The target was a DUF1877 family protein from Micromonosporaceae.

Target sequence: MSAIASLHIVKAADLPEIVGAAGEGLAYEAIDRVGRANGDDYAWSGHVMLNVLTSLDELDIMLASPSLQEASDAINADYDGVTLIDSSAKAFLDRLEPAAYRPADLVDLAELGLDDEETGYAMEDTLTLLRDTIAGLADDEVLLLHIG

Starting antibody Fv, with heavy (HC) and light (LC) chains each numbered sequentially: VH: EVQLQESGPSLVKPSQTLSLTCSVTGDSVTRFIWSWIRKFPGNKLEYMGYISASGSTYYHPSLKSRISITRDTSKNQYYLQLNSVTTEDTATYYCARLLRDYWGQGTSVTVSS VL: DIVLTQSPATLSVTPGDSVSLSCRASQSIGLKLHWYQQKSHESPRLLIKYASLLASGIPSRFSGSGSGTDFTLSINSVETEDFGMYFCQQGYDPLRTFGGGTKLEIK

Predicted starting complex, target first:
Amino acid sequence: MSAIASLHIVKAADLPEIVGAAGEGLAYEAIDRVGRANGDDYAWSGHVMLNVLTSLDELDIMLASPSLQEASDAINADYDGVTLIDSSAKAFLDRLEPAAYRPADLVDLAELGLDDEETGYAMEDTLTLLRDTIAGLADDEVLLLHIG
Amino acid sequence: EVQLQESGPSLVKPSQTLSLTCSVTGDSVTRFIWSWIRKFPGNKLEYMGYISASGSTYYHPSLKSRISITRDTSKNQYYLQLNSVTTEDTATYYCARLLRDYWGQGTSVTVSS
Amino acid sequence: DIVLTQSPATLSVTPGDSVSLSCRASQSIGLKLHWYQQKSHESPRLLIKYASLLASGIPSRFSGSGSGTDFTLSINSVETEDFGMYFCQQGYDPLRTFGGGTKLEIK
């Protein structure tokens, strides 16, 4: 019943190839071929990542790139659960510091059986991964975050 | 514990403005999003819109010309205004923070001459 | 606009029956589908978040499944307290749309 979060770095120039593959039901294969895996040691449920992204949206920290919405919709039609994050998200880096939040602000998933200490680690690990990955994006790179 | 409570008139005449208040305790109206939802006779729920942490608003497209959601941070309250009401606006109105399952008790509003 | 279509509109059942309620989204919304219950004269109550996570305090006879466009709420062995309205709600875009609802009523 667990969702899995996976992160890939892709070149913005490669997005049309992924979009084209999505039209043929092959988005996953295209991402695997052209993308570079990132965050492969992320140990928390994809539901934690999903809750964090949703909570950030409610704080007006919208990591999904508005300029990539058309590509995102096309990819999601085949391979659902994708968020595309480009270097424009660097505008939010100073708002992705774990110390600025109580863990329950961003991880409210008592349903996963996390105690207070685990919730703190989950929140910190997730924000740190997002912040560091976004900080490292080149202008021609996109973080493709899948939760499924 | 977070509590929300709606207040306002229970009867409004057609063409008037419906004004409702949501009083929030236990959390700040400047954090996350705060929503208005209504339930029509016939048990249909309509998401009306929200006010965000920054004060930005989002409204249901069918209401956009008539709706306003505002807040008063010093009172920790947020508000619904719905202009030019008709009998079709008769509903129970709720303030809520979705996913954290915080709801007011609901306030029944009848639009009638 | 993301449209959520719930079916059936009404389910008439006897306590002890098991039922499934459908919610279909007009576009992919990933796992951002939530289920609410509303009994007469009560505020809505969250049952399931993110398609499958049972909300705090909700009995284990409730379960949710699905991803993308097709979602199901299941109630295993309906109890008399379960009768009422059931709504799906999407959190994918700012509109936070509700479905049209399914009424669960006693046969």

All structures and binding effects described here were computed rather than measured.

## Mutant 1: LC Y50S

LC Y50, in CDR-L2, packed against target L50, N51 and L109. On substitution with serine, predicted binding suffered. Serine retained only the contact with target L50, and the pose shifted, costing HC S54 its hydrogen bonds to target D60. The small side chain probably could not span the surface covered by the ring. The starting sequence remained the working design.

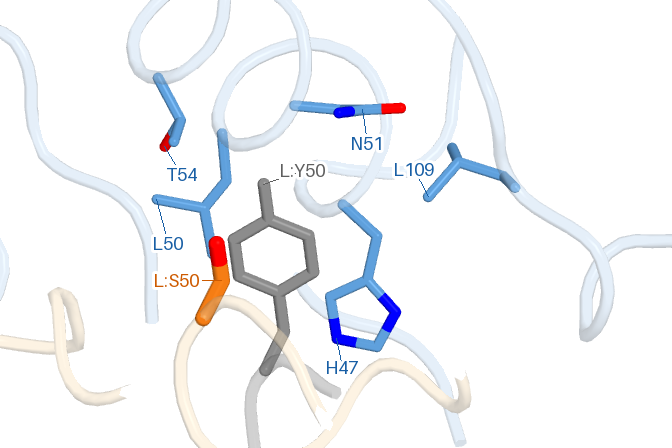
LC Y50S near target H47, L50, N51 and L109, with the old side chain gray, the new one orange and target residues blue. Dashes in these pictures mark polar contacts in a single prediction; the description keeps to bonds found in a majority of the models.

## Mutant 2: HC R31I+R100D

HC R31 (CDR-H1) formed a salt bridge with target D105, although it lay near the like-charged target R102. HC R100 (CDR-H3) paired with target D108 and hydrogen-bonded to the backbone of A104 and D105. The predicted verdict was a severely impaired binder, for which no reliable pose emerged. Removing both arginines and adding a carboxylate plausibly turned attraction to this acidic patch into repulsion.

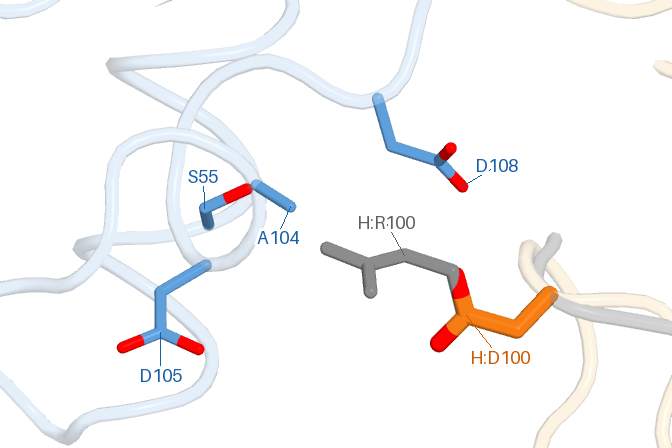
HC R100D, laid onto the earlier design's pose, near target A104, D105 and D108.

## Mutant 3: HC F32S + LC K32R

HC F32 (CDR-H1) rested on target E58, L59 and D105, and LC K32 (CDR-L1) on target L50. The consequence of the pair was weaker predicted binding. The serine hydrogen-bonded to target E58 and the arginine formed a salt bridge with D57, but the pose moved and both LC L31 and position 32 left target L50. The new polar contacts apparently did not repay the lost packing.

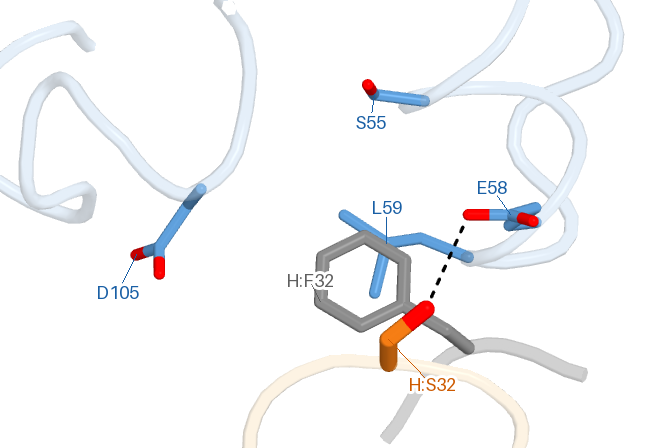
HC F32S beside target E58, L59 and D105.

## Mutant 4: HC I33K + LC Y50V

HC I33 (CDR-H1) packed on target E58, while LC Y50 covered target L50, N51 and L109. With these substitutions, modelled binding suffered greatly. The lysine gained a salt bridge with target D57, but HC R97 lost its own with E58, and the valine packed only on target L50. Loss of the ring probably contributed, as in mutant 1, though the lysine's share could not be separated.

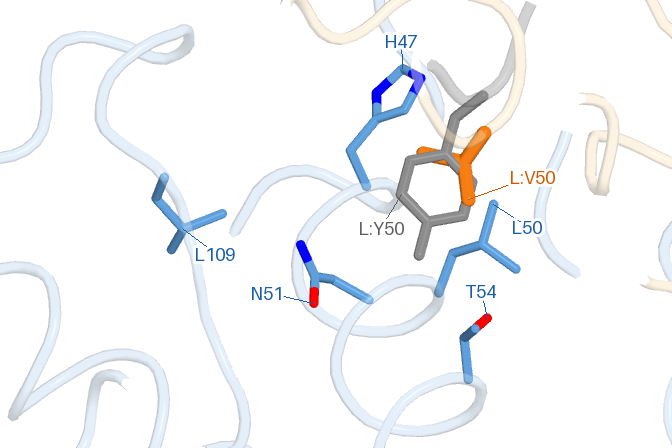
LC Y50V with target H47, L50, N51 and L109.

## Mutant 5: HC L99Y + LC R96A

HC L99 (CDR-H3) grazed target T54 and D108, and LC R96 (CDR-L3) had only marginal contact with target E58. The mutant was predicted to be a roughly equivalent binder and was not adopted. The tyrosine remained loosely engaged, and the alanine made no stable contact. Neither position seemed to bear much load at this stage.

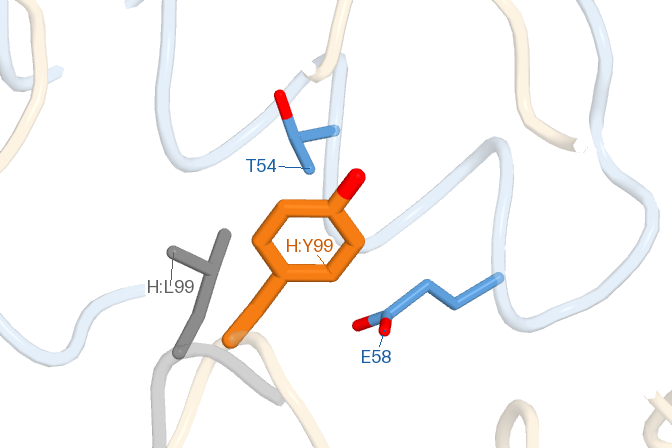
HC L99Y near target T54 and E58.

## Mutant 6: LC G30K+L31T

In CDR-L1, LC G30 lay at the edge of target D80 and G81, and LC L31 packed against target L50. The computed consequence was greatly weakened binding. The complex could not be modelled with confidence, so any explanation was tentative. Lysine may have been too large for the glycine's place, or threonine a poor partner for the target leucine.

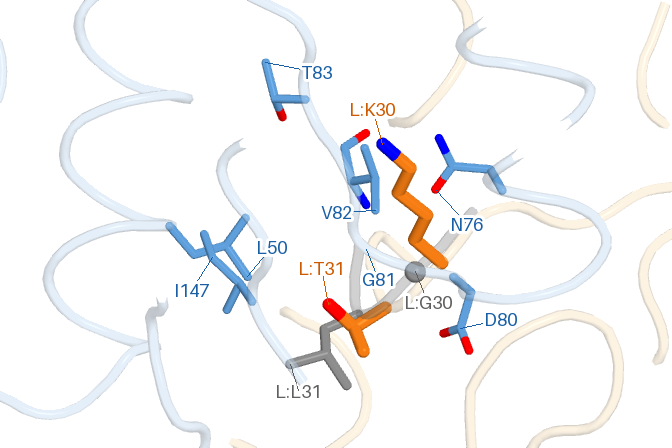
LC G30K+L31T, superimposed on the earlier design's pose, near target L50, N76, D80 and G81.

## Mutant 7: LC Y50T

Threonine replaced the LC tyrosine that spanned target L50, N51 and L109. Predicted binding declined. Like serine and valine, threonine kept only target L50, and HC R100 also lost its salt bridge with target D108. Neither a hydroxyl nor a short branched side chain appeared able to replace the reach of the aromatic ring.

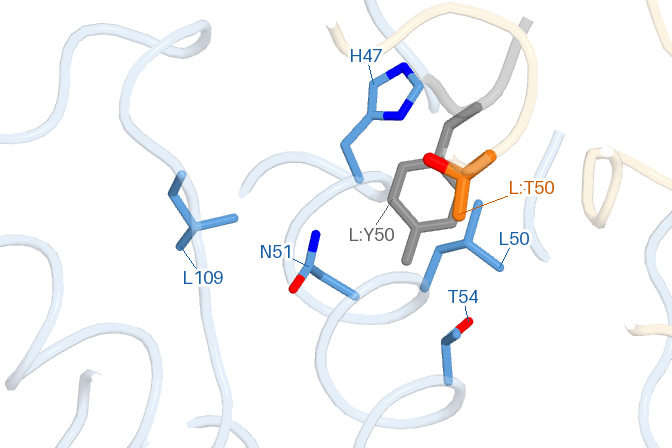
LC Y50T facing target H47, L50, N51 and L109.

## Mutant 8: LC P94R

LC P94, in CDR-L3, had no persistent contact with the target. The predicted verdict on arginine was an improved binder. The new side chain packed against target M62, suggesting that its length let it reach a loop that proline could not. Elsewhere, LC Y50 gained a hydrogen bond to target N51, and LC S28 and G30 replaced LC S67 in bonding to target D80. This mutant became the working design.

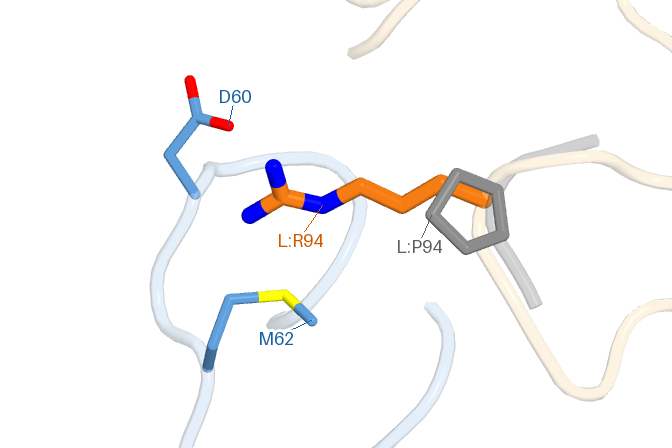
LC P94R beside target D60 and M62.

## Mutant 9: LC S28H+K49W

LC S28 (CDR-L1) hydrogen-bonded to target D80 and the N76 backbone. Framework residue LC K49 formed salt bridges with target D108 and E111. Together, the substitutions weakened predicted binding. Histidine contacted target N76 and A77 but gave up D80, while tryptophan packed on target D108 and L109 without pairing with either acid. The lost charge complementarity was a likely cause, although neither substitution was tested alone.

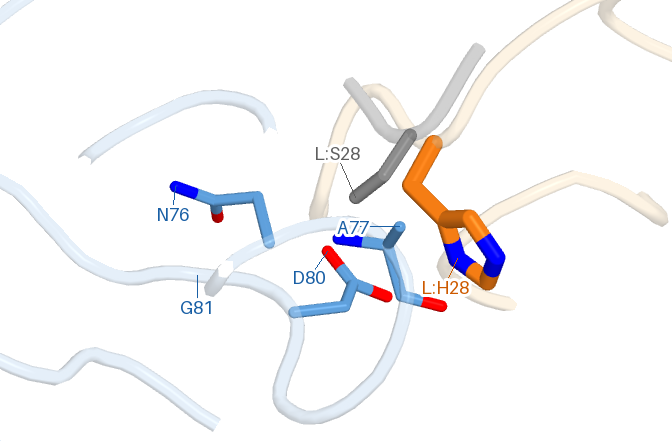
LC S28H near target N76, A77 and D80.

## Mutant 10: HC S52D+R97K

HC S52 (CDR-H2) hydrogen-bonded to target D60, and HC R97 (CDR-H3) formed a salt bridge with target E58. Computed binding suffered heavily, and no dependable pose was found. An aspartate facing target D60 would be expected to repel it. Lysine preserved the charge at HC 97 but may have lacked the reach or geometry of arginine.

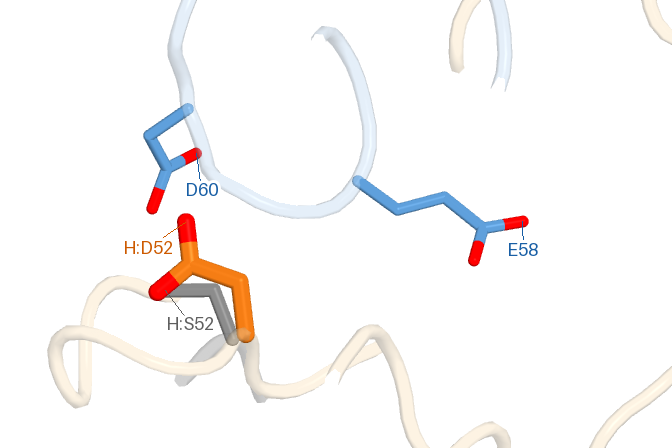
HC S52D, placed on the earlier design's pose, near target E58 and D60.

## Mutant 11: HC I33F+A53S

HC I33 packed on target E58, and HC A53 (CDR-H2) only brushed target E58 and L59. The mutant was predicted to be an improved binder. Phenylalanine covered both target D57 and E58, while serine packed on L59 and hydrogen-bonded to its backbone and to D60. LC R96 also gained a salt bridge with target E58. Broader packing and added polar contacts could each have helped, and both substitutions entered the working design.

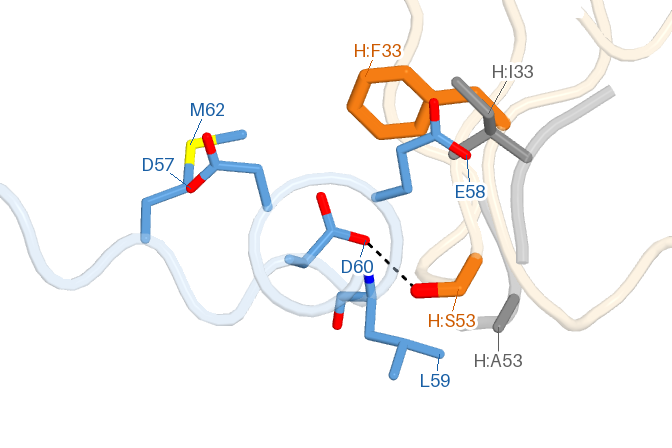
HC I33F+A53S along target D57, E58, L59 and D60.

## Mutant 12: LC K32L+A55V

LC K32 packed on target L50, and LC A55 (CDR-L2) lightly touched target E111. The consequence was stronger predicted binding, and both substitutions were carried forward. Each new residue kept its predecessor's partner, and HC S53 lost some hydrogen bonding to target L59 and D60, so the contacts did not explain the gain. Leucine may have suited nonpolar target L50 better than a charged lysine, but its effect was not isolated.

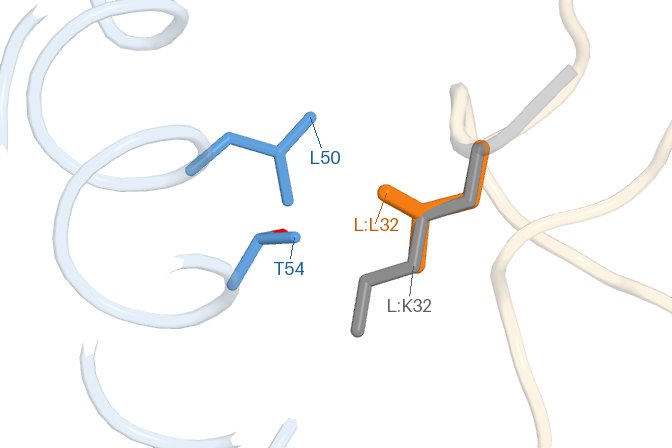
LC K32L next to target L50 and T54.

## Mutant 13: LC L32V

The newly introduced LC L32 rested against target L50. With valine in its place, predicted binding was essentially unaffected. The packing persisted, LC R94 gained a salt bridge with target D57, and LC Y50 lost contact with target H47. Either aliphatic side chain seemed adequate here, and the working design kept leucine.

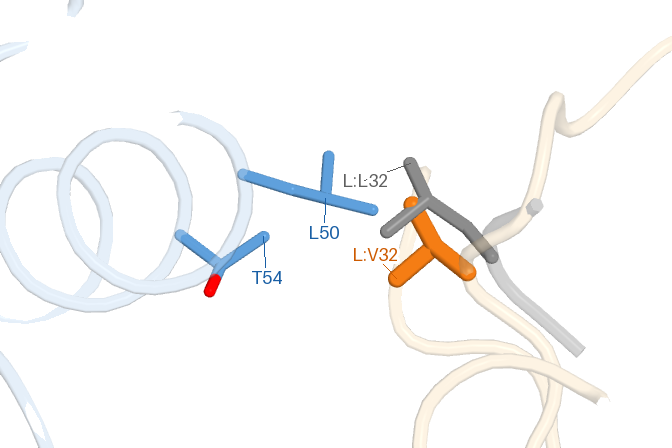
LC L32V next to target L50 and T54.

## Mutant 14: LC S52N

LC S52, in CDR-L2, made glancing contact with target M1 and H47. The predicted verdict on asparagine was an equivalent binder. It hydrogen-bonded to target H47, while HC R100 lost its bond to the target D105 backbone. These changes may have offset one another, and serine was retained.

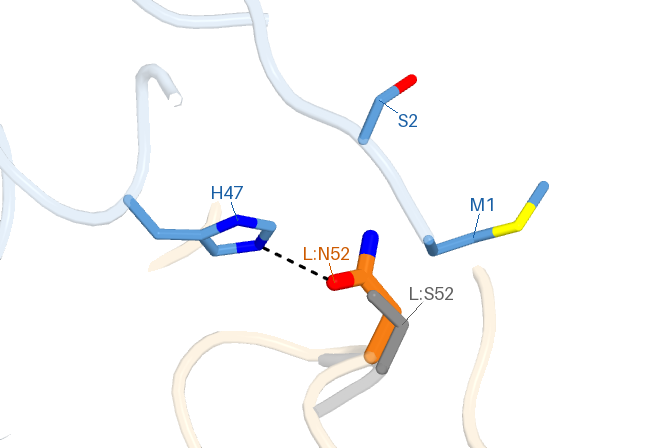
LC S52N near target M1, S2 and H47.

## Mutant 15: LC S56Y

LC S56, also in CDR-L2, skirted target A110 and E111. Substitution with tyrosine preserved predicted binding. The ring made only slight contact with target E111, suggesting that this peripheral position offered little surface for extra bulk to cover. The working design was unchanged.

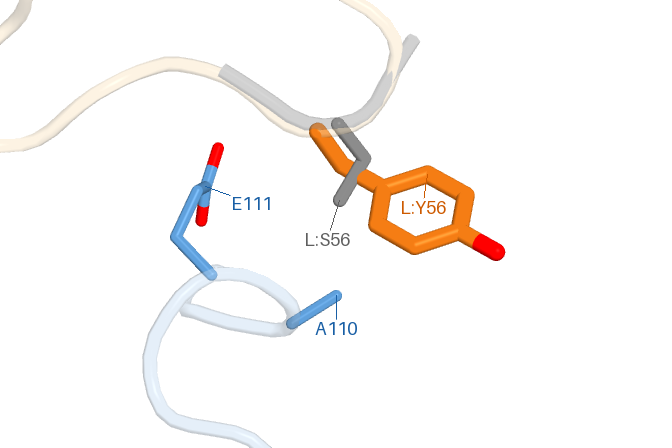
LC S56Y near target A110 and E111.

## Mutant 16: LC R94K

LC R94 packed against target M62. On exchange for lysine, modelled binding stayed about the same. Lysine made the same contact, implying that a long, basic side chain sufficed and that the guanidinium group was not essential. Arginine was kept.

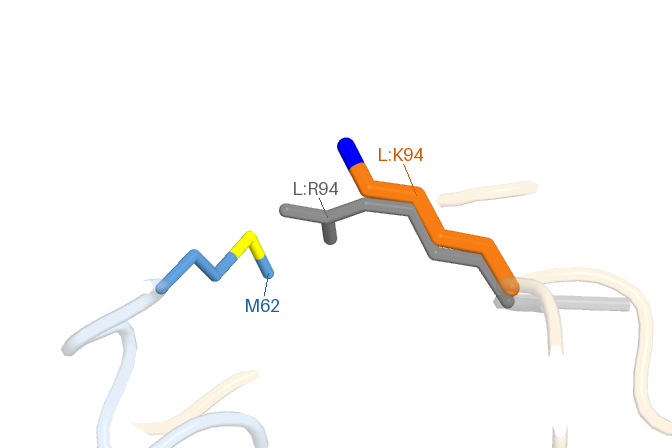
LC R94K beside target M62.

## Final design and target preferences

The best design was mutant 12, which combined HC I33F+A53S with LC K32L+A55V+P94R. It had a confidently modelled interface and was predicted to bind far better than the starting antibody.

Final sequence: VH: EVQLQESGPSLVKPSQTLSLTCSVTGDSVTRFFWSWIRKFPGNKLEYMGYISSSGSTYYHPSLKSRISITRDTSKNQYYLQLNSVTTEDTATYYCARLLRDYWGQGTSVTVSS VL: DIVLTQSPATLSVTPGDSVSLSCRASQSIGLLLHWYQQKSHESPRLLIKYASLLVSGIPSRFSGSGSGTDFTLSINSVETEDFGMYFCQQGYDRLRTFGGGTKLEIK

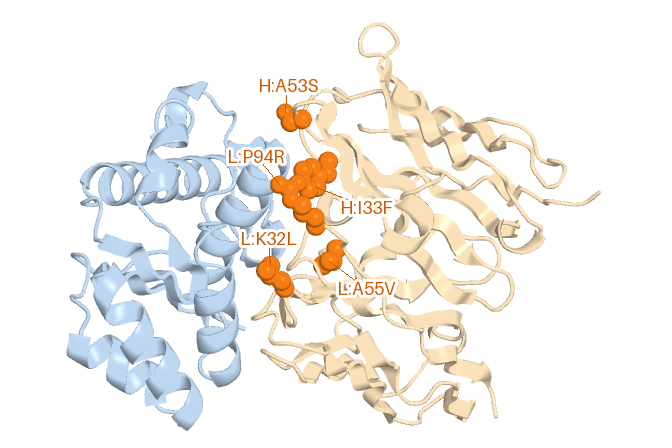
The whole final complex, with the target pale blue, the binder pale orange and side chains that differ from the start as orange spheres.

The predictions favored aromatic and aliphatic packing around target H47, L50, N51 and L109. The clearest case was tyrosine at LC 50, where smaller residues reduced predicted binding even as single substitutions. Alongside it, the best design placed leucine at LC 31, 32 and 53, with valine an equivalent option at LC 32.

Along target D57 to M62, the predictions favored phenylalanine at HC 32 and 33, serines at HC 52 to 54 for hydrogen bonding to D60, and arginine or lysine at LC 94 to reach M62. Basic residues met the target's acids: HC R97 and LC R96 at E58, HC R31 at D105, HC R100 at D108, and LC K49 at D108 and E111. Most of these preferences rested on modelled contacts and paired substitutions, making individual contributions uncertain.

The predictions argued against placing carboxylates opposite target D60 or D108, stripping basic residues from the D105 to E111 patch, shrinking the central aromatics, or altering the LC G30 and L31 pair. Larger side chains at LC 52 and 56 brought no predicted benefit, and a new salt bridge did not ensure improvement when packing was lost with it.